Mutating a minibinder against a Spirochaetales VapC toxin

The starting design was an 85-residue helical minibinder, modelled against a VapC family toxin from a type II toxin-antitoxin system of Spirochaetales. All structures and binding outcomes here were computed, and none was measured.

Target sequence: MHASLNKTKVYLDTSVISYLEQTDASEQMQITRDVWETFKSGKYDIYISDVVIQELAKCSDDKKKAALFSHLNEIDYKLVNVTKEMFAFAEQIIDFGILKKRSFDDCQHIAAAIISNCDFIVSWNFKHIVNVNTIKGIKILTTTEGYKDILIYSPEAFQTEKEDENEYNYY

Starting design: MSIKEEIKKFKKKIRKFLLSVANDEDIDDEDEFDEKKDYLKSIPKNFIKAIKSDPETTEEFIEKLEKFFDRAIALFIEIVKEKKQ

Predicted starting complex, target first:
């Protein structure tokens, strides 16, 4: 079967960028840096929203903040400006009860990705984003409202398999 | 309460029903699936009939709501298939 010529659209929440400089989680930091090389290669169409920019700008450690923005400049991302439709969708996530109002920024990430027609959301936020309850609830909300399906994964799902000796097994 | 708020509440009720089906680890009985399917097919028709008498209801509201229900039924069938695998 022919591969699609359209690039896969991948939305990154703030945690993905933040983990490029997360020294107290060295394993996750290294995974993120490895995956970042793939993002830099242009294999995917990378999307971030102004919510990501706003959250990064709140970093109180000026050296870390400068490093994070330097990393962000390494990729050719598409900036998503939050729209009224995205804000309304984020409110629907709260209203449906998938996430609490205090997690509104997480809802904005999800809404931005969905409304921008992304294929994936990538995040280290297991508590609120990369979990079964969120995935089930988002599936119900996107499907009933007529939006395209979106897949939600951690950066681990985007690692290259060069250290794995993959053996194709159909059974 | 406004017609828009009534529609919003009814859509939420349908989504909550779908979530309960998705979370039901024991649902694998054909009769139970058919009963829930019939329920999901019947209540939207009654709701649409009820709101058609409201002068604020437009053909566009009805068309969008019918699409919502069609998608909800399709999702129910998908959820059931995934549980039967």
């Amino acid at each position: 079967m022919h591969a699609s010529l359209n690039k896969t659209k991948v939305y990154l929440d703030t945690s993905v960028i933040s983990y490029l400089e997360q020294t107290d989680a060295s394993e996750q930091m290294q995974i993120t840096r490895d995956v970042w090389e793939t993002f830099k290669s242009g294999k995917y169409d990378i999307y971030i929203s102004d919510v990501v920019i706003q959250e990064l700008a709140k970093c109180s450690d000026d050296k870390k903040k400068a490093a994070l923005f330097s990393h962000l400049n390494e990729i050719d991302y598409k900036l998503v400006n939050v729209t009224k439709e995205m804000f309304a969708f984020a409110e629907q996530i709260i209203d449906f009860g998938i996430l609490k109002k205090r997690s509104f920024d997480d809802c904005q990430h999800i809404a931005a990705a969905i409304i921008s027609n992304c294929d994936f959301i990538v995040s280290w936020n297991f508590k609120h984003i990369v979990n079964v309850n969120t995935i089930k609830g988002i599936k119900i909300l996107t499907t009933t409202e007529g939006y395209k399906d979106i897949l939600i994964y951690s950066p681990e799902a985007f690692q290259t398999e060069k250290e794995d000796e993959n053996e194709y097994n159909y059974y | 309460m406004s017609i828009k708020e009534e529609i919003k509440k009814f859509k939420k009720k349908i989504r909550k029903f779908l979530l309960s089906v998705a979370n039901d680890e024991d649902i694998d009985d054909e009769d139970e699936f058919d009963e829930k399917k019939d329920y999901l097919k019947s209540i939207p028709k009654n709701f649409i009939k009820a709101i058609k008498s409201d002068p604020e209801t437009t053909e566009e509201f009805i068309e969008k709501l019918e699409k919502f229900f069609d998608r909800a039924i399709a999702l129910f069938i998908e959820i059931v298939k995934e549980k039967k695998q």

The binder sat with helices 1 and 3 against a mostly helical patch of the target. On helix 1, Arg15, Leu18 and Leu19 covered the target's Ile140, with Arg15 and Leu19 also reaching Phe96. Lys11 and Arg15 formed salt bridges with the target's Glu145, and Lys12 with its Asp95. Lys16 hydrogen-bonded to the backbone of target Phe96, and Asn23 to target Lys136. On helix 3, Phe68, Arg71 and Leu75 lay along the target between Lys139 and Gly146, while Glu78 paired with Lys139. Throughout, residues numbered up to 85 are the binder's, and higher numbers are the target's.

Trial 1. Following L75F, predicted binding to the target was greatly reduced relative to the starting design. On helix 3, the phenylalanine met the same target residues as the leucine had: Lys139, Ile140 and Thr143. The Lys12–Asp95 and Glu78–Lys139 salt bridges disappeared, and Lys8 paired with Asp95 instead. The larger ring may have shifted this particular interface, although its own contacts did not explain the drop.

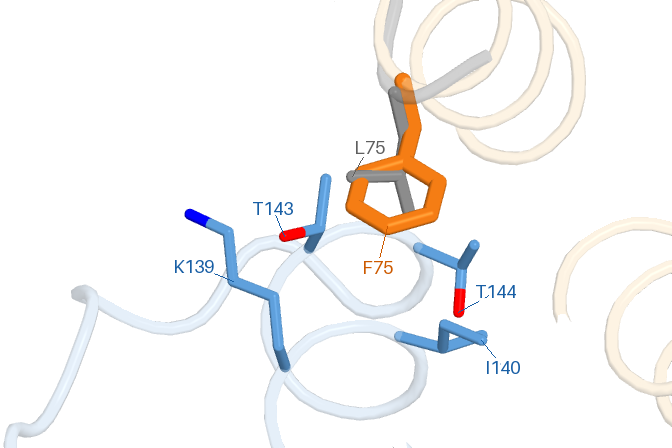
L75F beside target Lys139, Ile140, Thr143 and Thr144, with the old side chain in gray, the new one in orange and target residues in blue. These views use one predicted model apiece and draw its polar contacts as dashes; the text goes by what most predictions agree on, which may be fewer bonds.

Trial 2. According to the prediction, the K12R, R15F, L18F variant bound far worse than the running best. Arg12 kept the bonds to Asp95, and Phe18 stayed on Ile140. Phe15 retained Phe96 and Ile140 and added Ile98 and Gly137, but gave up Leu141 and the Glu145 salt bridge. Leu19 also left Phe96, and Glu78 lost Lys139. Two new rings close together on helix 1 may have crowded the interface, but no single mutation could be blamed.

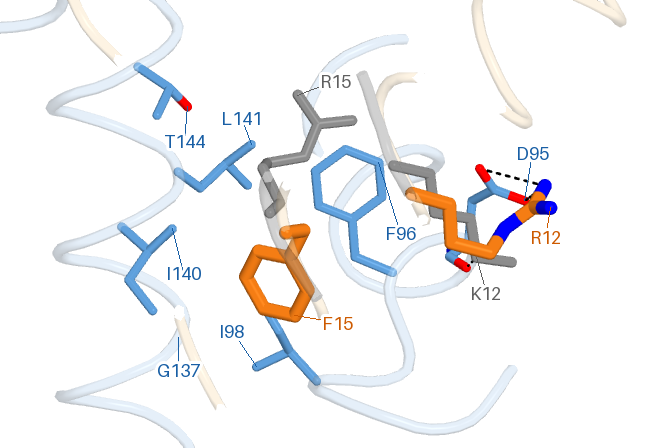
R15F and K12R with target residues including Asp95, Phe96, Ile98 and Ile140.

Trial 3. With K11H, R15W and N23D applied, binding was expected to be severely reduced. The model could not place this variant reliably, so there were no new contacts to interpret. The mutations removed both helix 1 cations that had paired with Glu145, introduced a very bulky ring and altered the hydrogen-bond partner of Lys136. Any of these could have contributed.

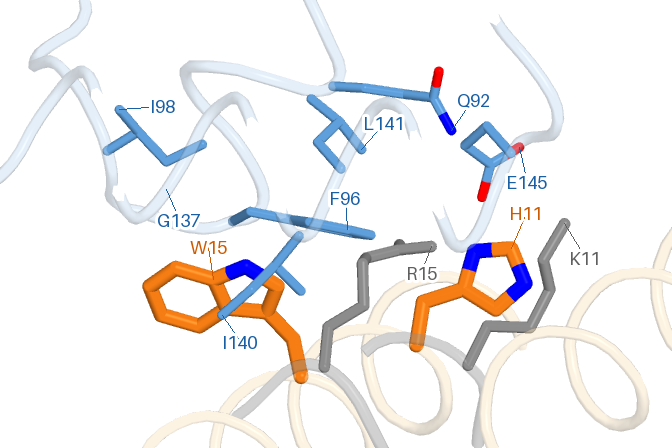
R15W and K11H with target residues including Phe96, Ile140, Leu141 and Glu145.

Trial 4. Following K8R, K11E and R71S, the modelled complex showed heavily impaired binding. Lys8 had only grazed Asp95, and Arg8 found no stable partner. Glu11 put a negative charge beside Glu145, replacing a salt bridge with likely repulsion. Arg71 had stretched from Thr143 to Gly146 and hydrogen-bonded to the Thr144 backbone, whereas the short serine reached only Thr143. The latter two mutations were both plausible causes.

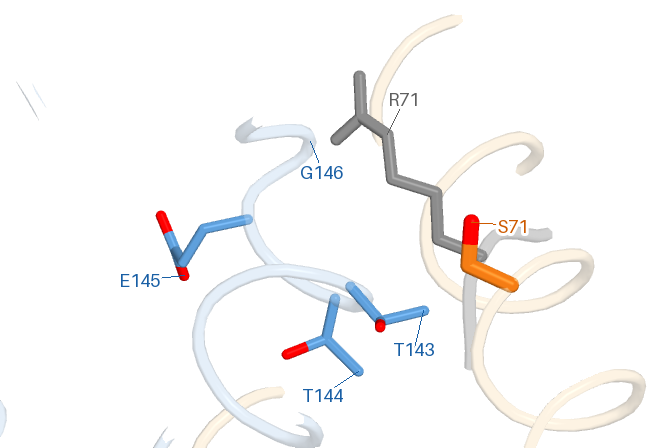
R71S beside target Thr143, Thr144, Glu145 and Gly146.

Trial 5. Following R15I, K16Q and E78L, computed binding fell sharply. Ile15 kept Phe96 and Ile140 but lost Leu141 and the Glu145 salt bridge. Gln16 only brushed Phe96, without the lysine's backbone hydrogen bond, and Leu78 had no lasting contact in place of the bridge to Lys139. The Lys12–Asp95 salt bridge went too. Polar contacts had apparently been surrendered for too little new packing.

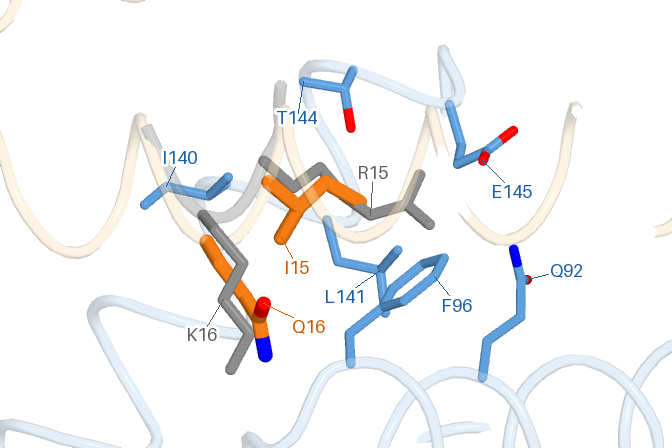
R15I and K16Q with target residues including Phe96, Ile140, Leu141 and Glu145.

Trial 6. The K9L, R15F, L19F variant was predicted to bind better than the running best and replaced it. Position 9 stayed clear of the target. Phe15 spread over Phe96, Ile98, Gly137, Ile140 and Leu141, while residue 19 traded Phe96 for Lys136 and Gly137 and kept Ile140. Glycine has no side chain, so Gly137 plausibly left room for flat rings. Better nonpolar coverage seemed to outweigh the salt bridges lost at positions 12, 15 and 78. Since R15F had also been part of trial 2, its value probably depended on its neighbours.

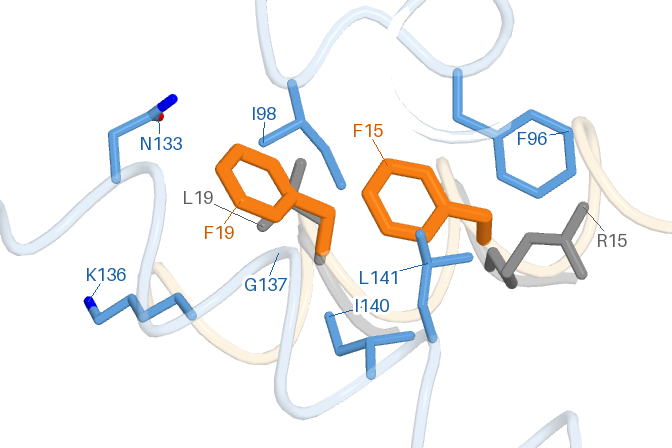
R15F and L19F with target residues including Phe96, Ile98, Lys136, Gly137 and Ile140.

Trial 7. With F61T applied, predicted binding was enhanced, and the mutation was carried forward. Neither side chain at this helix 3 position made steady contact with the target, so the interface offered no explanation. An indirect effect on how the binder's helices settled was possible.

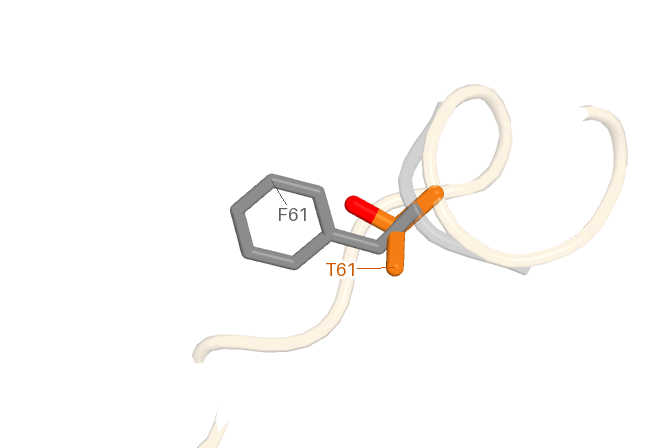
F61T, with no target residue close enough to be drawn.

Trial 8. Following K12D, F15Y and A22E, the complex showed much weaker binding in the prediction. Asp12 still touched Phe96 but lost the hydrogen bond to the Asp95 backbone and brought acid to an acidic edge of the site. Tyr15 hydrogen-bonded to Glu145 and met Thr144, abandoning Ile98, Gly137 and Ile140. Its hydroxyl may have drawn the ring away from the nonpolar centre. Glu22 rested against Lys136, which the alanine had scarcely reached, but formed no salt bridge.

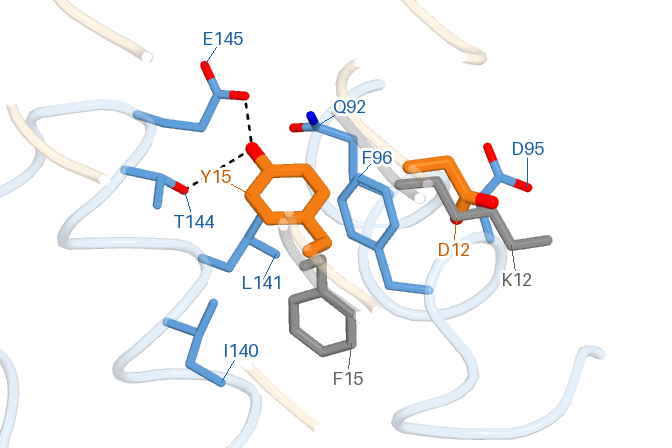
F15Y and K12D with target residues including Asp95, Phe96, Thr144 and Glu145.

Trial 9. Following F19A, A22I and L75F, predicted binding was essentially unaltered, and the running best stood. Ala19 lost nearly all of the ring's contacts, while Ile22, one helical turn along, took up Lys136 and Ile140. Phe75 added Lys139. Gains may have offset the loss at position 19, and the large penalty that L75F had carried in trial 1 was not evident in this combination.

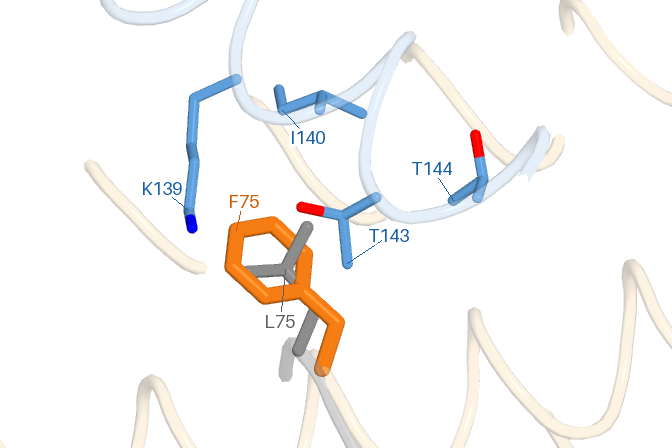
L75F beside target Lys139, Ile140, Thr143 and Thr144.

Trial 10. According to the prediction, the F19W variant bound about as well as the running best, so Phe19 was retained. Tryptophan kept Lys136, Gly137 and Ile140 and extended to Asn133. There seemed to be room for a larger ring here, but little reward for reaching that polar residue.

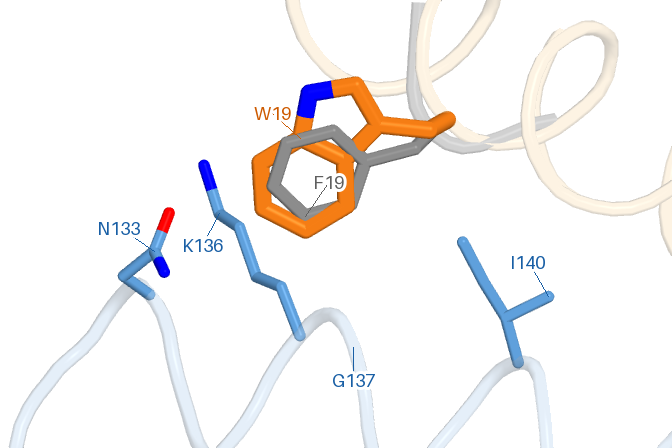
F19W beside target Asn133, Lys136, Gly137 and Ile140.

Trial 11. With L18F applied, modelled binding was reduced. Like the leucine, Phe18 touched only Ile140. Minor gains elsewhere, Lys8 against Asp95 and Arg71 against Glu145, did not account for the decline. The ring probably added bulk where leucine already fitted, and may have contributed to the outcome of trial 2.

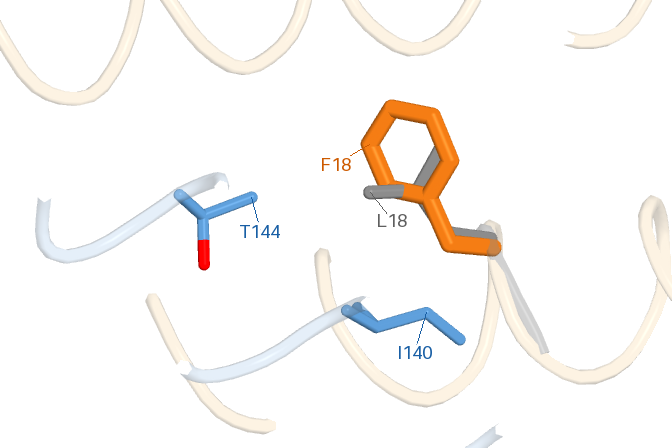
L18F beside target Ile140 and Thr144.

Trial 12. Following K11V, the computed complex showed impaired binding. Valine touched Phe96 but could not replace the lysine's salt bridge to Glu145, and Phe68 lost contact with that glutamate as well. This single mutation suggested that a cation belonged at position 11, in agreement with trials 3 and 4.

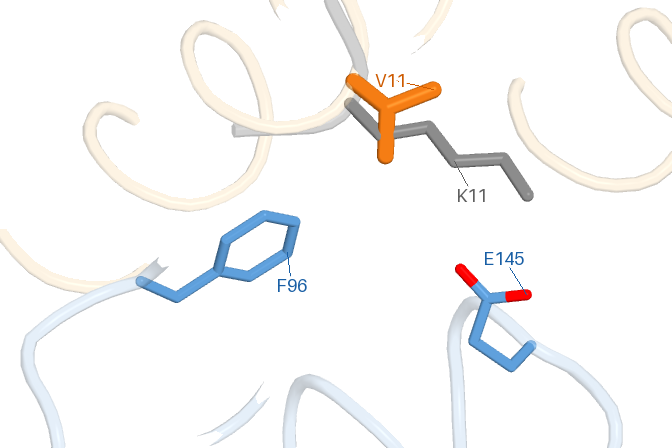
K11V beside target Phe96 and Glu145.

Trial 13. Following K8R, S20D and A22L, predicted binding was enhanced, and this variant became the running best. Lys8 had by then formed a salt bridge with Asp95; Arg8 kept it and also packed against that residue, while Lys12 regained its own bridge there. Position 20 remained out of contact. Leu22 covered Lys136 and Ile140, beyond the alanine's effective reach. Both the reinforced charge pairing and the wider nonpolar cover could have helped.

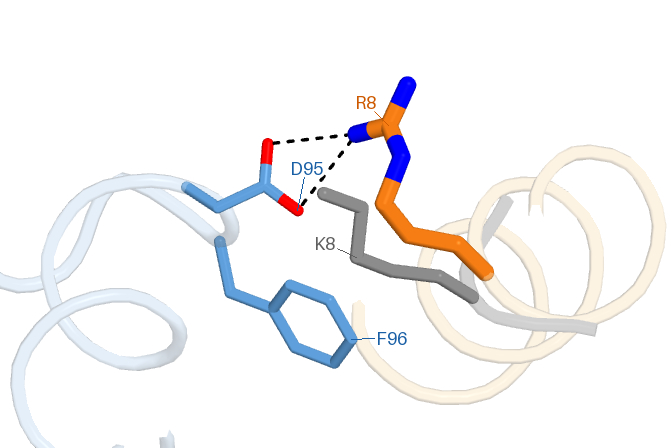
K8R beside target Asp95 and Phe96.

Trial 14. The L18I, L22Q, R71L variant was predicted to bind worse than the running best. Ile18 stayed on Ile140, but the polar Gln22 let go of it and kept only Lys136. Leu71 touched just Thr144 and could not donate the arginine's hydrogen bonds to the Thr143 and Thr144 backbone. Arg8 and Lys12 also packed less against Asp95. As in trial 4, losing Arg71 was a likely factor, though it was never tested alone.

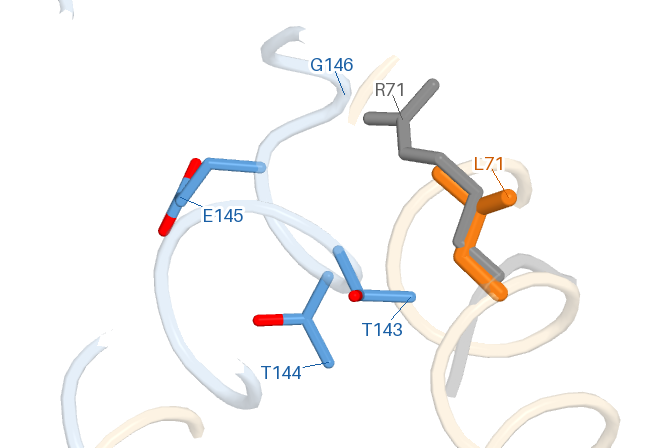
R71L beside target Thr143, Thr144, Glu145 and Gly146.

Trial 15. With K16Q, N46D and L75F applied, binding was expected to be roughly maintained, and the running best was kept. Lys16 no longer held the target in this background, and neither did Gln16 or either residue at position 46 on helix 2. Phe75 again added Lys139, while Lys11 slipped off Phe96 and Lys12 packed less against Asp95. The extra contact brought no evident net benefit.

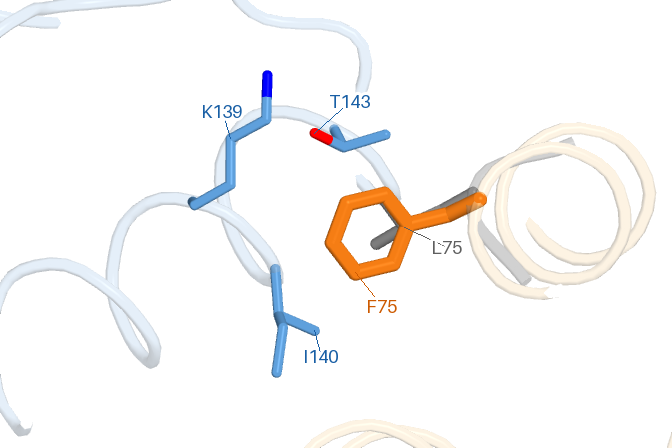
L75F beside target Lys139, Ile140 and Thr143.

The best design overall came from trial 13 and carried K8R, K9L, R15F, L19F, S20D, A22L and F61T. It was predicted to bind far better than the start, with a confidently modelled interface.

Final design: MSIKEEIRLFKKKIFKFLFDVLNDEDIDDEDEFDEKKDYLKSIPKNFIKAIKSDPETTEETIEKLEKFFDRAIALFIEIVKEKKQ

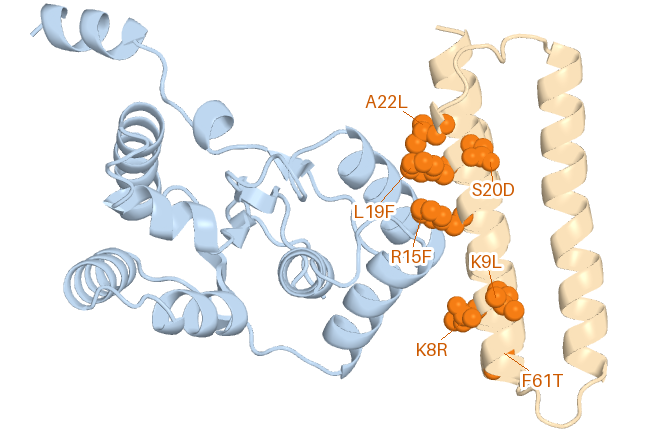
The whole final complex, with the target in pale blue, the binder in pale orange and side chains that differ from the start as orange spheres.

For this target, the predictions favored nonpolar cover centred on Ile140, with cations at the acidic edge. On binder helix 1, that meant phenylalanine at 15 spanning the target's Phe96 to Leu141 patch, phenylalanine or tryptophan at 19 over Gly137, and leucine at 18 and 22. Arg8 and Lys12 matched the target's Asp95, Lys11 matched Glu145, and Asn23 hydrogen-bonded to Lys136. On helix 3, the favored design had Phe68 against Thr144 and Glu145, Arg71 bonding to the target backbone, and Leu75 against Ile140 and Thr143. The predictions argued most directly against a ring at 18 or loss of the cation at 11, and gave no reason to enlarge Leu75. On the weaker evidence of combined mutations, they also disfavored acids at 11 and 12, tyrosine, tryptophan or isoleucine at 15, polar side chains at 22, and shorter replacements for Arg71.